Designing a minibinder against endonuclease III

The site on this endonuclease III from Sulfolobaceae poses a mixed chemical problem. A strand offers backbone groups that need hydrogen-bond partners, nonpolar side chains lie between it and the neighbouring helices, and charged residues line the rim. A binder has to match all three kinds of surface with one fold.

Target sequence: MTSYVLLIECKTDVIVRTKCREFFIRKGFYAYVGSCGRSCSKRISRHLNRSKNKYHWHIDYLTTVCEPIAVFVMKCVKEKELASLLSENNAYVEKFGSSDDRNVKSHLFIVSDLQKLCSTICDKSRE

Starting binder, 90 residues: MKPTKRLFEALKKVVDSFMKENGEDPESFELEPVKKFDRHGFLLRAFNEDDEWIYIILRPRKGKDDEFNRELVRELVEDFIESFVRSRRQ

In the starting model, the binder's third strand pairs with the target strand that includes I69, V71 and V73. Its second helix runs along the target helix bearing C118 and C122, and its loops reach toward target L48 and E67. All structures and outcomes here are computed, so they reflect a model's assessment of the interface and not measured binding. Each trial makes one change to the working design, the best so far, and residues belong to the binder unless marked as the target's.

1. F84E puts a carboxylate in place of a ring on the second helix that rests against target C122. Predicted binding is much weaker, and the starting design stays. The model cannot place the variant reliably, probably because a charge that prefers water is a poor substitute for nonpolar cover over the cysteine.

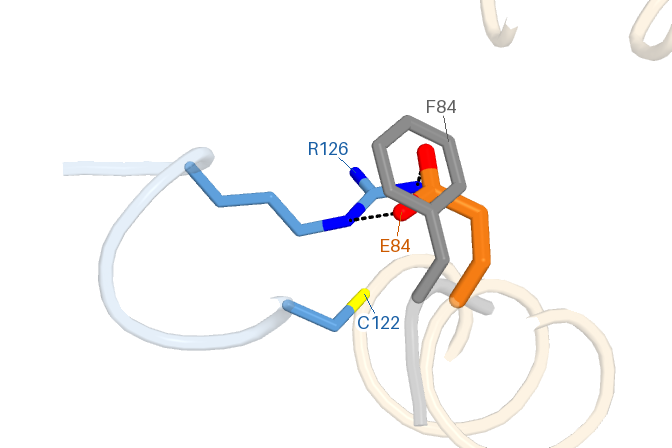
F84E beside target C122 and R126, with the old side chain gray, the new one orange and target residues blue. In every panel, a dashed line is a polar contact in that particular model; the text counts only contacts that most of the models share.

2. I56R alters a third-strand residue whose backbone hydrogen-bonds to that of target V71. The change is predicted to be strongly deleterious, and no dependable complex emerges. Arginine has the same backbone groups, so the likely trouble is its long, charged side chain beside a nonpolar stretch of the target.

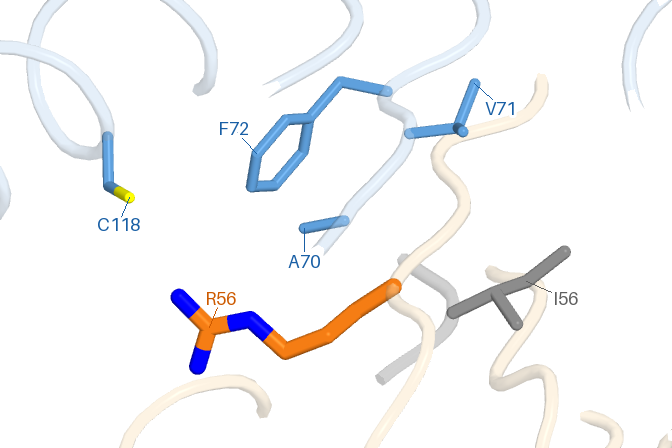
I56R with target A70, V71, F72 and C118.

3. R59A shortens a loop residue just past the third strand that only grazes target E67. Predicted binding is stronger, and the change enters the working design. Alanine makes no lasting contact here, but S83 and R86 gain hydrogen bonds to target S119, while L76 loses touch with target L114. Removing a bulky, little-used side chain may let the binder settle differently.

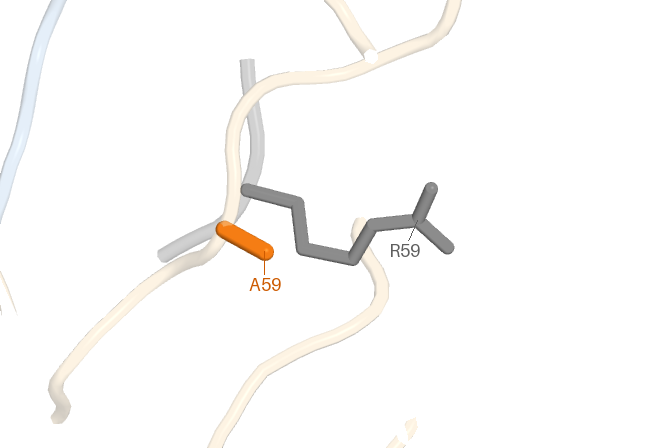
R59A, with no target residue near enough to draw.

4. F37H changes a loop ring that lies against target I44, S45 and L48. This is predicted to be deleterious and is dropped. Histidine touches target N49 instead, L76 regains target L114, and R86 loses its bond to target S119. The smaller, more polar ring seems less suited to that largely nonpolar patch.

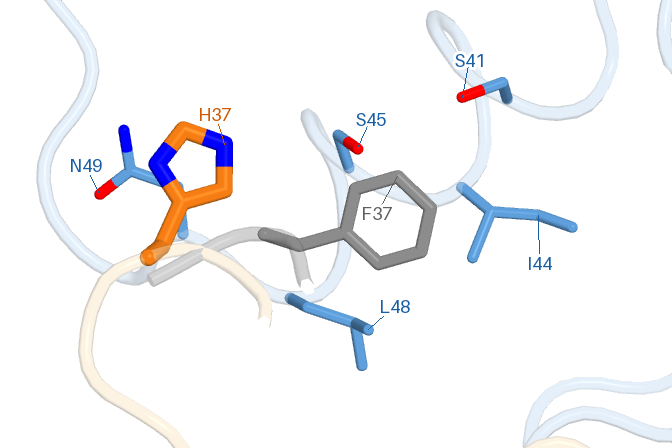
F37H near target I44, S45, L48 and N49.

5. S87Y enlarges a second-helix serine that touches target C122 and R126 and has a backbone hydrogen bond to the latter. Predicted binding is far weaker, so serine stays. Tyrosine still meets target R126, but the hydrogen bond and the cysteine contact are gone, although L76 regains target L114. The ring may be too large for the helices to stay close.

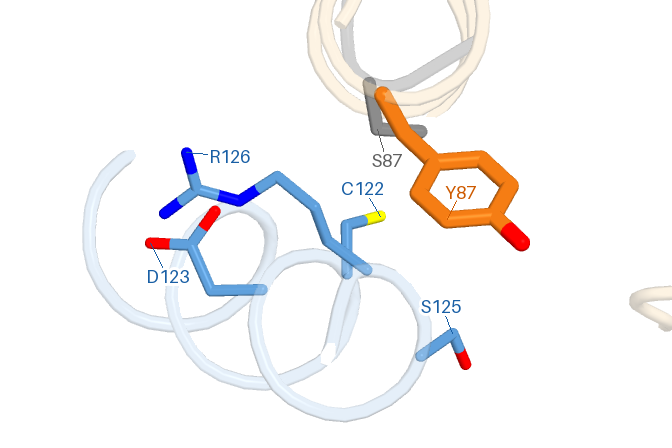
S87Y with target C122, D123, S125 and R126.

6. S83D adds a charge where serine sits against target C118 and C122 and hydrogen-bonds to both the backbone and side chain of target S119. The prediction is strongly deleterious, with no trustworthy bound arrangement. Aspartate cannot donate a hydrogen bond as the hydroxyl does, and burying its charge between helices is probably costly.

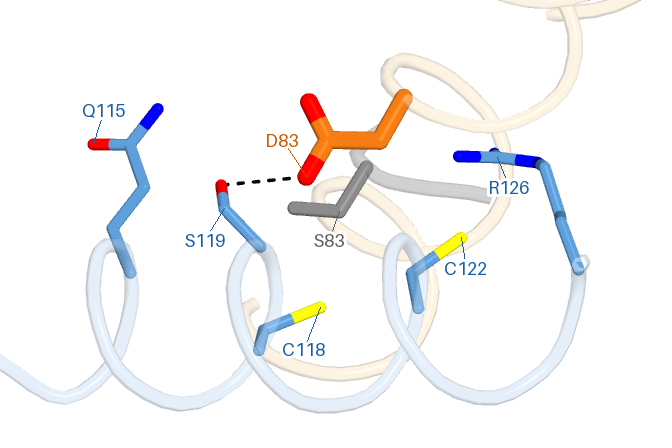
S83D facing target C118, S119 and C122.

7. L76S replaces a second-helix leucine nestled against target L7 and F72. Predicted binding becomes much weaker, and the model finds no convincing placement. A small polar side chain probably leaves a gap in the nonpolar centre of the interface.

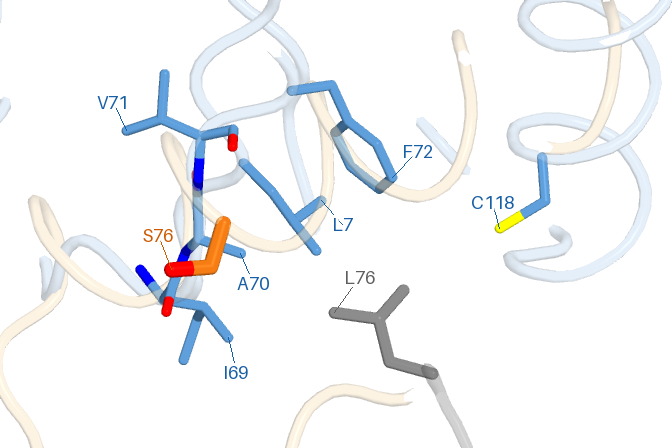
L76S laid onto the earlier design's pose, near target L7, I69, F72 and C118.

8. S87Q returns to the serine beside target C122 and R126, this time with a flexible amide. It is predicted to be deleterious and is not kept. Glutamine preserves the serine's contacts and adds target D123, but S83 trades its hydrogen bond to the side chain of target S119 for simple contact. Together with the larger penalty for tyrosine, this suggests that position 87 has little room to spare.

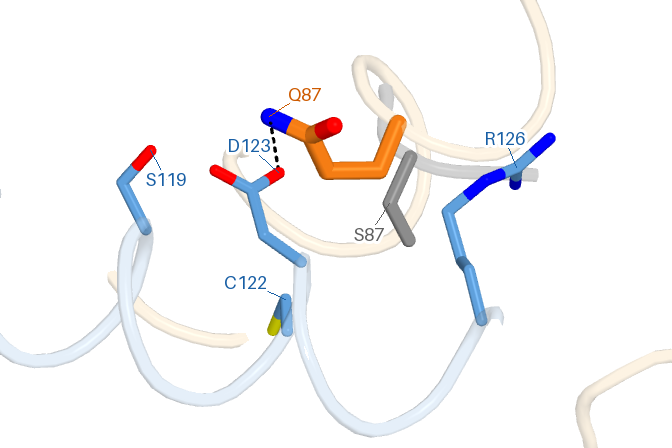
S87Q among target S119, C122, D123 and R126.

9. L58M changes a strand residue that touches target L48 and pairs its backbone with target I69. Predicted binding is far weaker, and the complex is no longer well defined. The contacts do not explain so large an effect from so mild a substitution, though leucine's branched shape may help hold the strand in place.

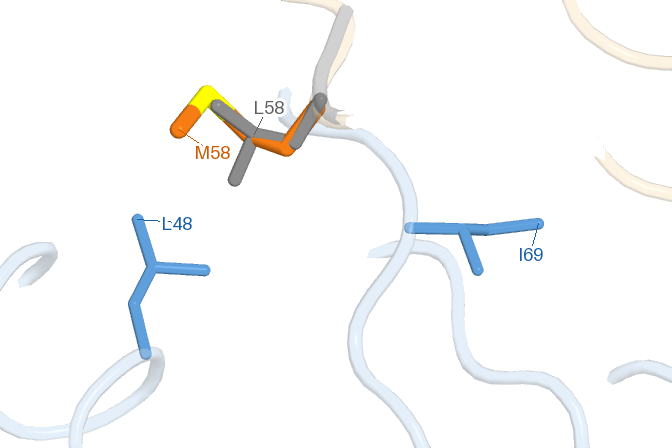
L58M beside target L48 and I69.

10. D51E lengthens, by one methylene, a third-strand acid that has no persistent contact with the target. Predicted binding is weaker, and aspartate remains. Glutamate finds no partner either, and R86 loses its hydrogen bond to target S119. Nothing at position 51 itself accounts for the result.

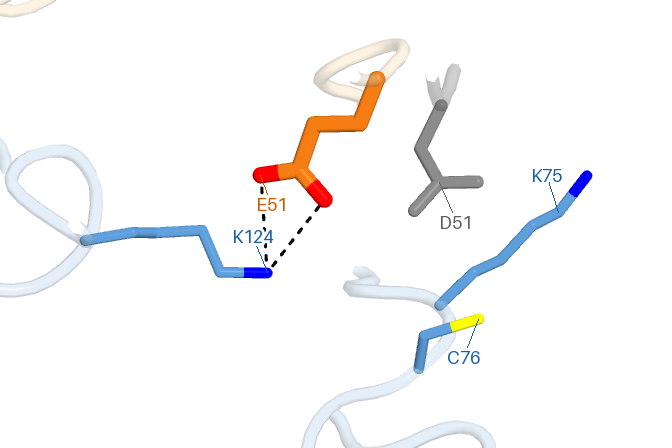
D51E with target K75, C76 and K124.

11. F80I swaps out a second-helix ring that contacts target F72 and C122. The change is predicted to be highly deleterious, leaving the binder without a reliable position. Isoleucine is also nonpolar, but it is shorter and branches near the backbone, so it probably cannot bridge the target's strand and helix in the same way.

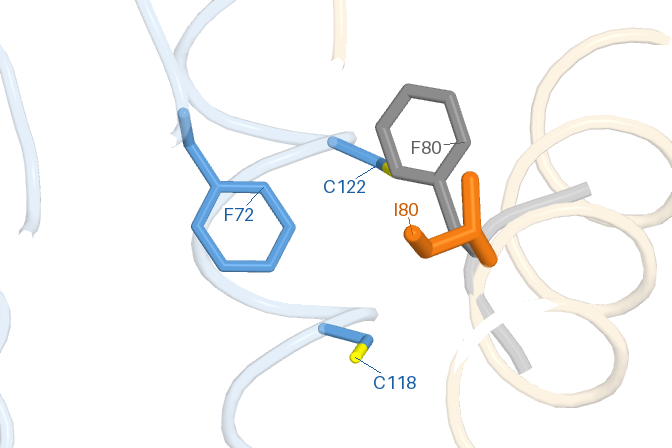
F80I with target F72, C118 and C122.

12. E75I makes a nonpolar residue of a second-helix glutamate that just brushes target L114. Much weaker binding is predicted, and no credible complex forms in the model. That slight contact does not explain the loss; glutamate may matter more to the binder's own helix or its exposed surface.

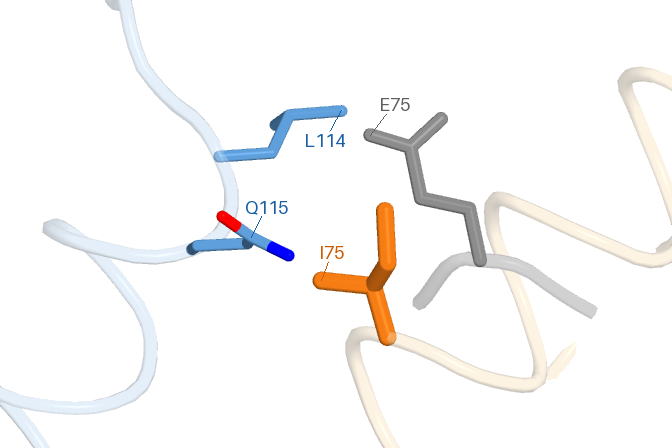
E75I near target L114 and Q115.

13. L72K introduces a charge at a second-helix leucine lying against target F29 and I69. It is predicted to be neutral, and the working design keeps leucine. Lysine retains target F29 but not I69, and S83 loses its bond to the backbone of target S119. The hydrocarbon part of lysine may stand in for leucine while its amine reaches water.

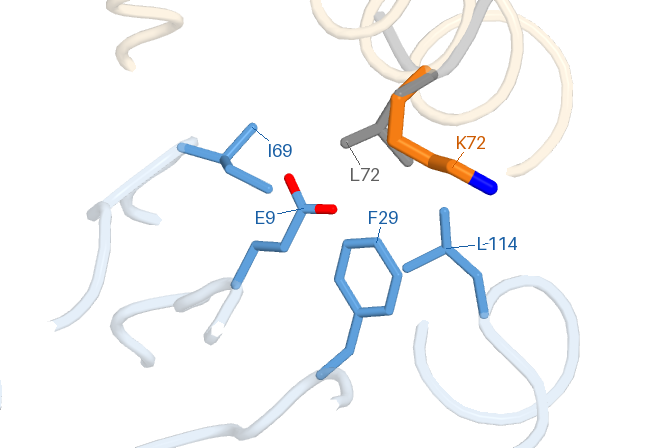
L72K with target E9, F29, I69 and L114.

14. E75V places a smaller nonpolar side chain at the glutamate that skims target L114. Predicted binding is again far weaker, with no settled placement. Valine and isoleucine both remove the charge and both branch at the beta carbon, which helices tend to disfavor. Either feature could be responsible.

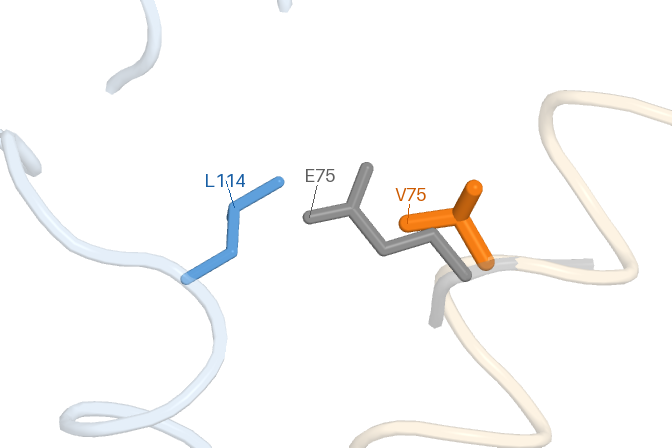
E75V beside target L114.

15. W53L trims a third-strand tryptophan that touches target M74, I121, C122 and S125 and hydrogen-bonds to that serine. Predicted binding is much stronger, and the change joins R59A in the working design. Leucine makes only glancing contact with target V73, M74, K75 and S125. Elsewhere, R39 gains contact with target L48 and a hydrogen bond to its backbone, and S87 reaches target D123. For all its contacts, the bulky indole may have kept the strand from seating well.

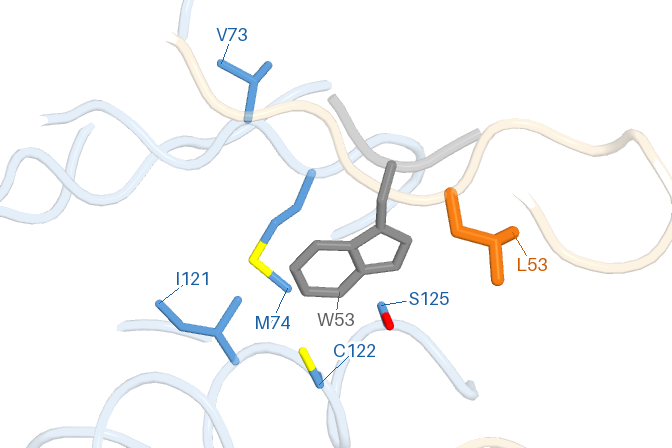
W53L with target V73, M74, I121, C122 and S125.

16. R39E reverses the charge of the loop arginine that leans on target L48 and bonds to its backbone. The reversal is predicted to be deleterious and is set aside. Glutamate holds no steady contact, plausibly because it cannot donate a hydrogen bond to a backbone carbonyl.

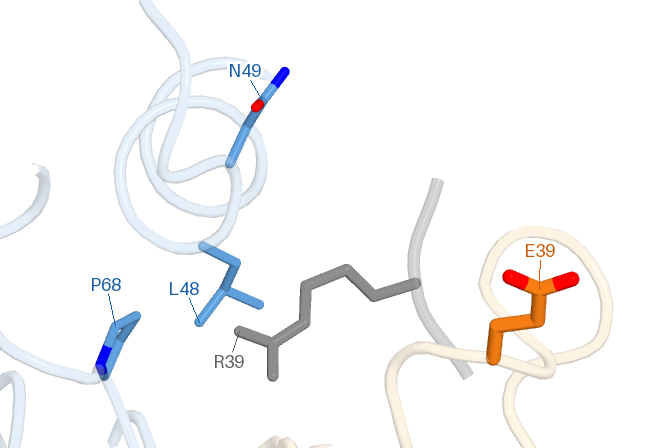
R39E near target L48, N49 and P68.

17. A59P alters an alanine that, in the current working design, touches target L48 and pairs its backbone with target I69, a role held earlier by L58. Predicted binding is much weaker, and the model cannot dock the variant with confidence. Proline lacks an amide hydrogen and restricts the backbone, so it probably breaks this end of the strand pairing.

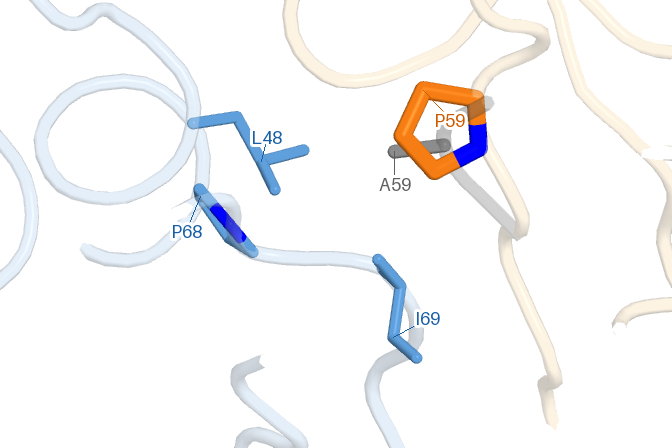
A59P with target L48, P68 and I69.

18. R61Y puts an aromatic ring at a loop arginine that lies against target E67. This is predicted to be strongly deleterious, and arginine stays. Tyrosine still touches target E67, while S87 loses target D123. The likely cost is the loss of a positive charge near the glutamate, though the contacts change little for so large an effect.

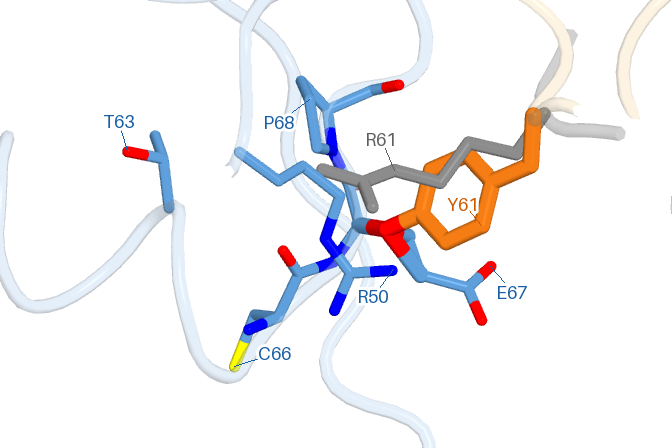
R61Y near target R50, E67 and P68.

19. F68Y adds a hydroxyl to a second-helix ring that rests on target E9. The change is predicted to be beneficial and is carried forward. Tyrosine keeps the contact and hydrogen-bonds to that glutamate, which probably explains the gain. R39 also gains a bond to the backbone of target P68, while F37 lets go of target S41, I44 and S45.

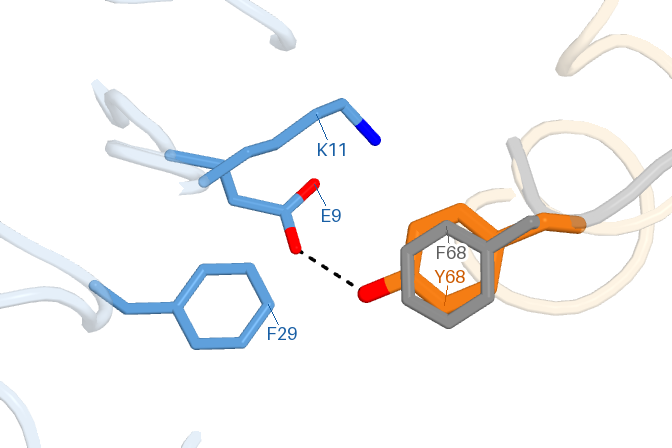
F68Y with target E9, K11 and F29.

The best design overall is R59A/W53L/F68Y. Its predicted binding is much stronger than that of the start, and its interface is modelled with confidence.

Final sequence: MKPTKRLFEALKKVVDSFMKENGEDPESFELEPVKKFDRHGFLLRAFNEDDELIYIILAPRKGKDDEYNRELVRELVEDFIESFVRSRRQ

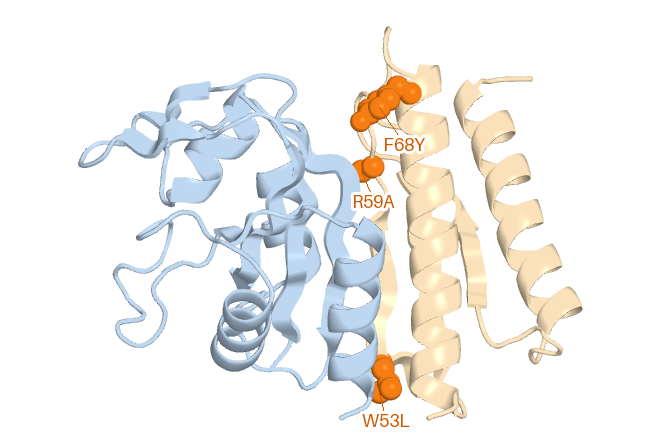
The final complex, with the target pale blue, the binder pale orange and the side chains changed by R59A/W53L/F68Y as orange spheres.

The predictions favor a binder that extends the target's sheet. In the final model, L53, Y55, I57 and A59 pair their backbones with target K75, V73, V71 and I69, a register shifted by one residue from the start. Leucine is preferred to tryptophan at 53, and alanine to arginine at 59. Arginine at 56, methionine at 58 and proline at 59 are all disfavored.

Along the second helix, the predictions favor substantial nonpolar side chains, L76, F80 and F84, over target L7, F72 and C122, and small serines at 83 and 87 where the helices approach closely. Charge at 83 or 84, a smaller residue at 76 or 80, and bulk at 87 are best avoided. Position 72 tolerates lysine, whereas glutamate at 75 is much preferred to isoleucine or valine despite making little contact.

At the rim, predicted binding benefits from matched polar partners: tyrosine at 68 for target E9, arginine at 39 for the backbone of target L48 and P68, and arginine at 61, which forms a salt bridge with target E67 in the final model.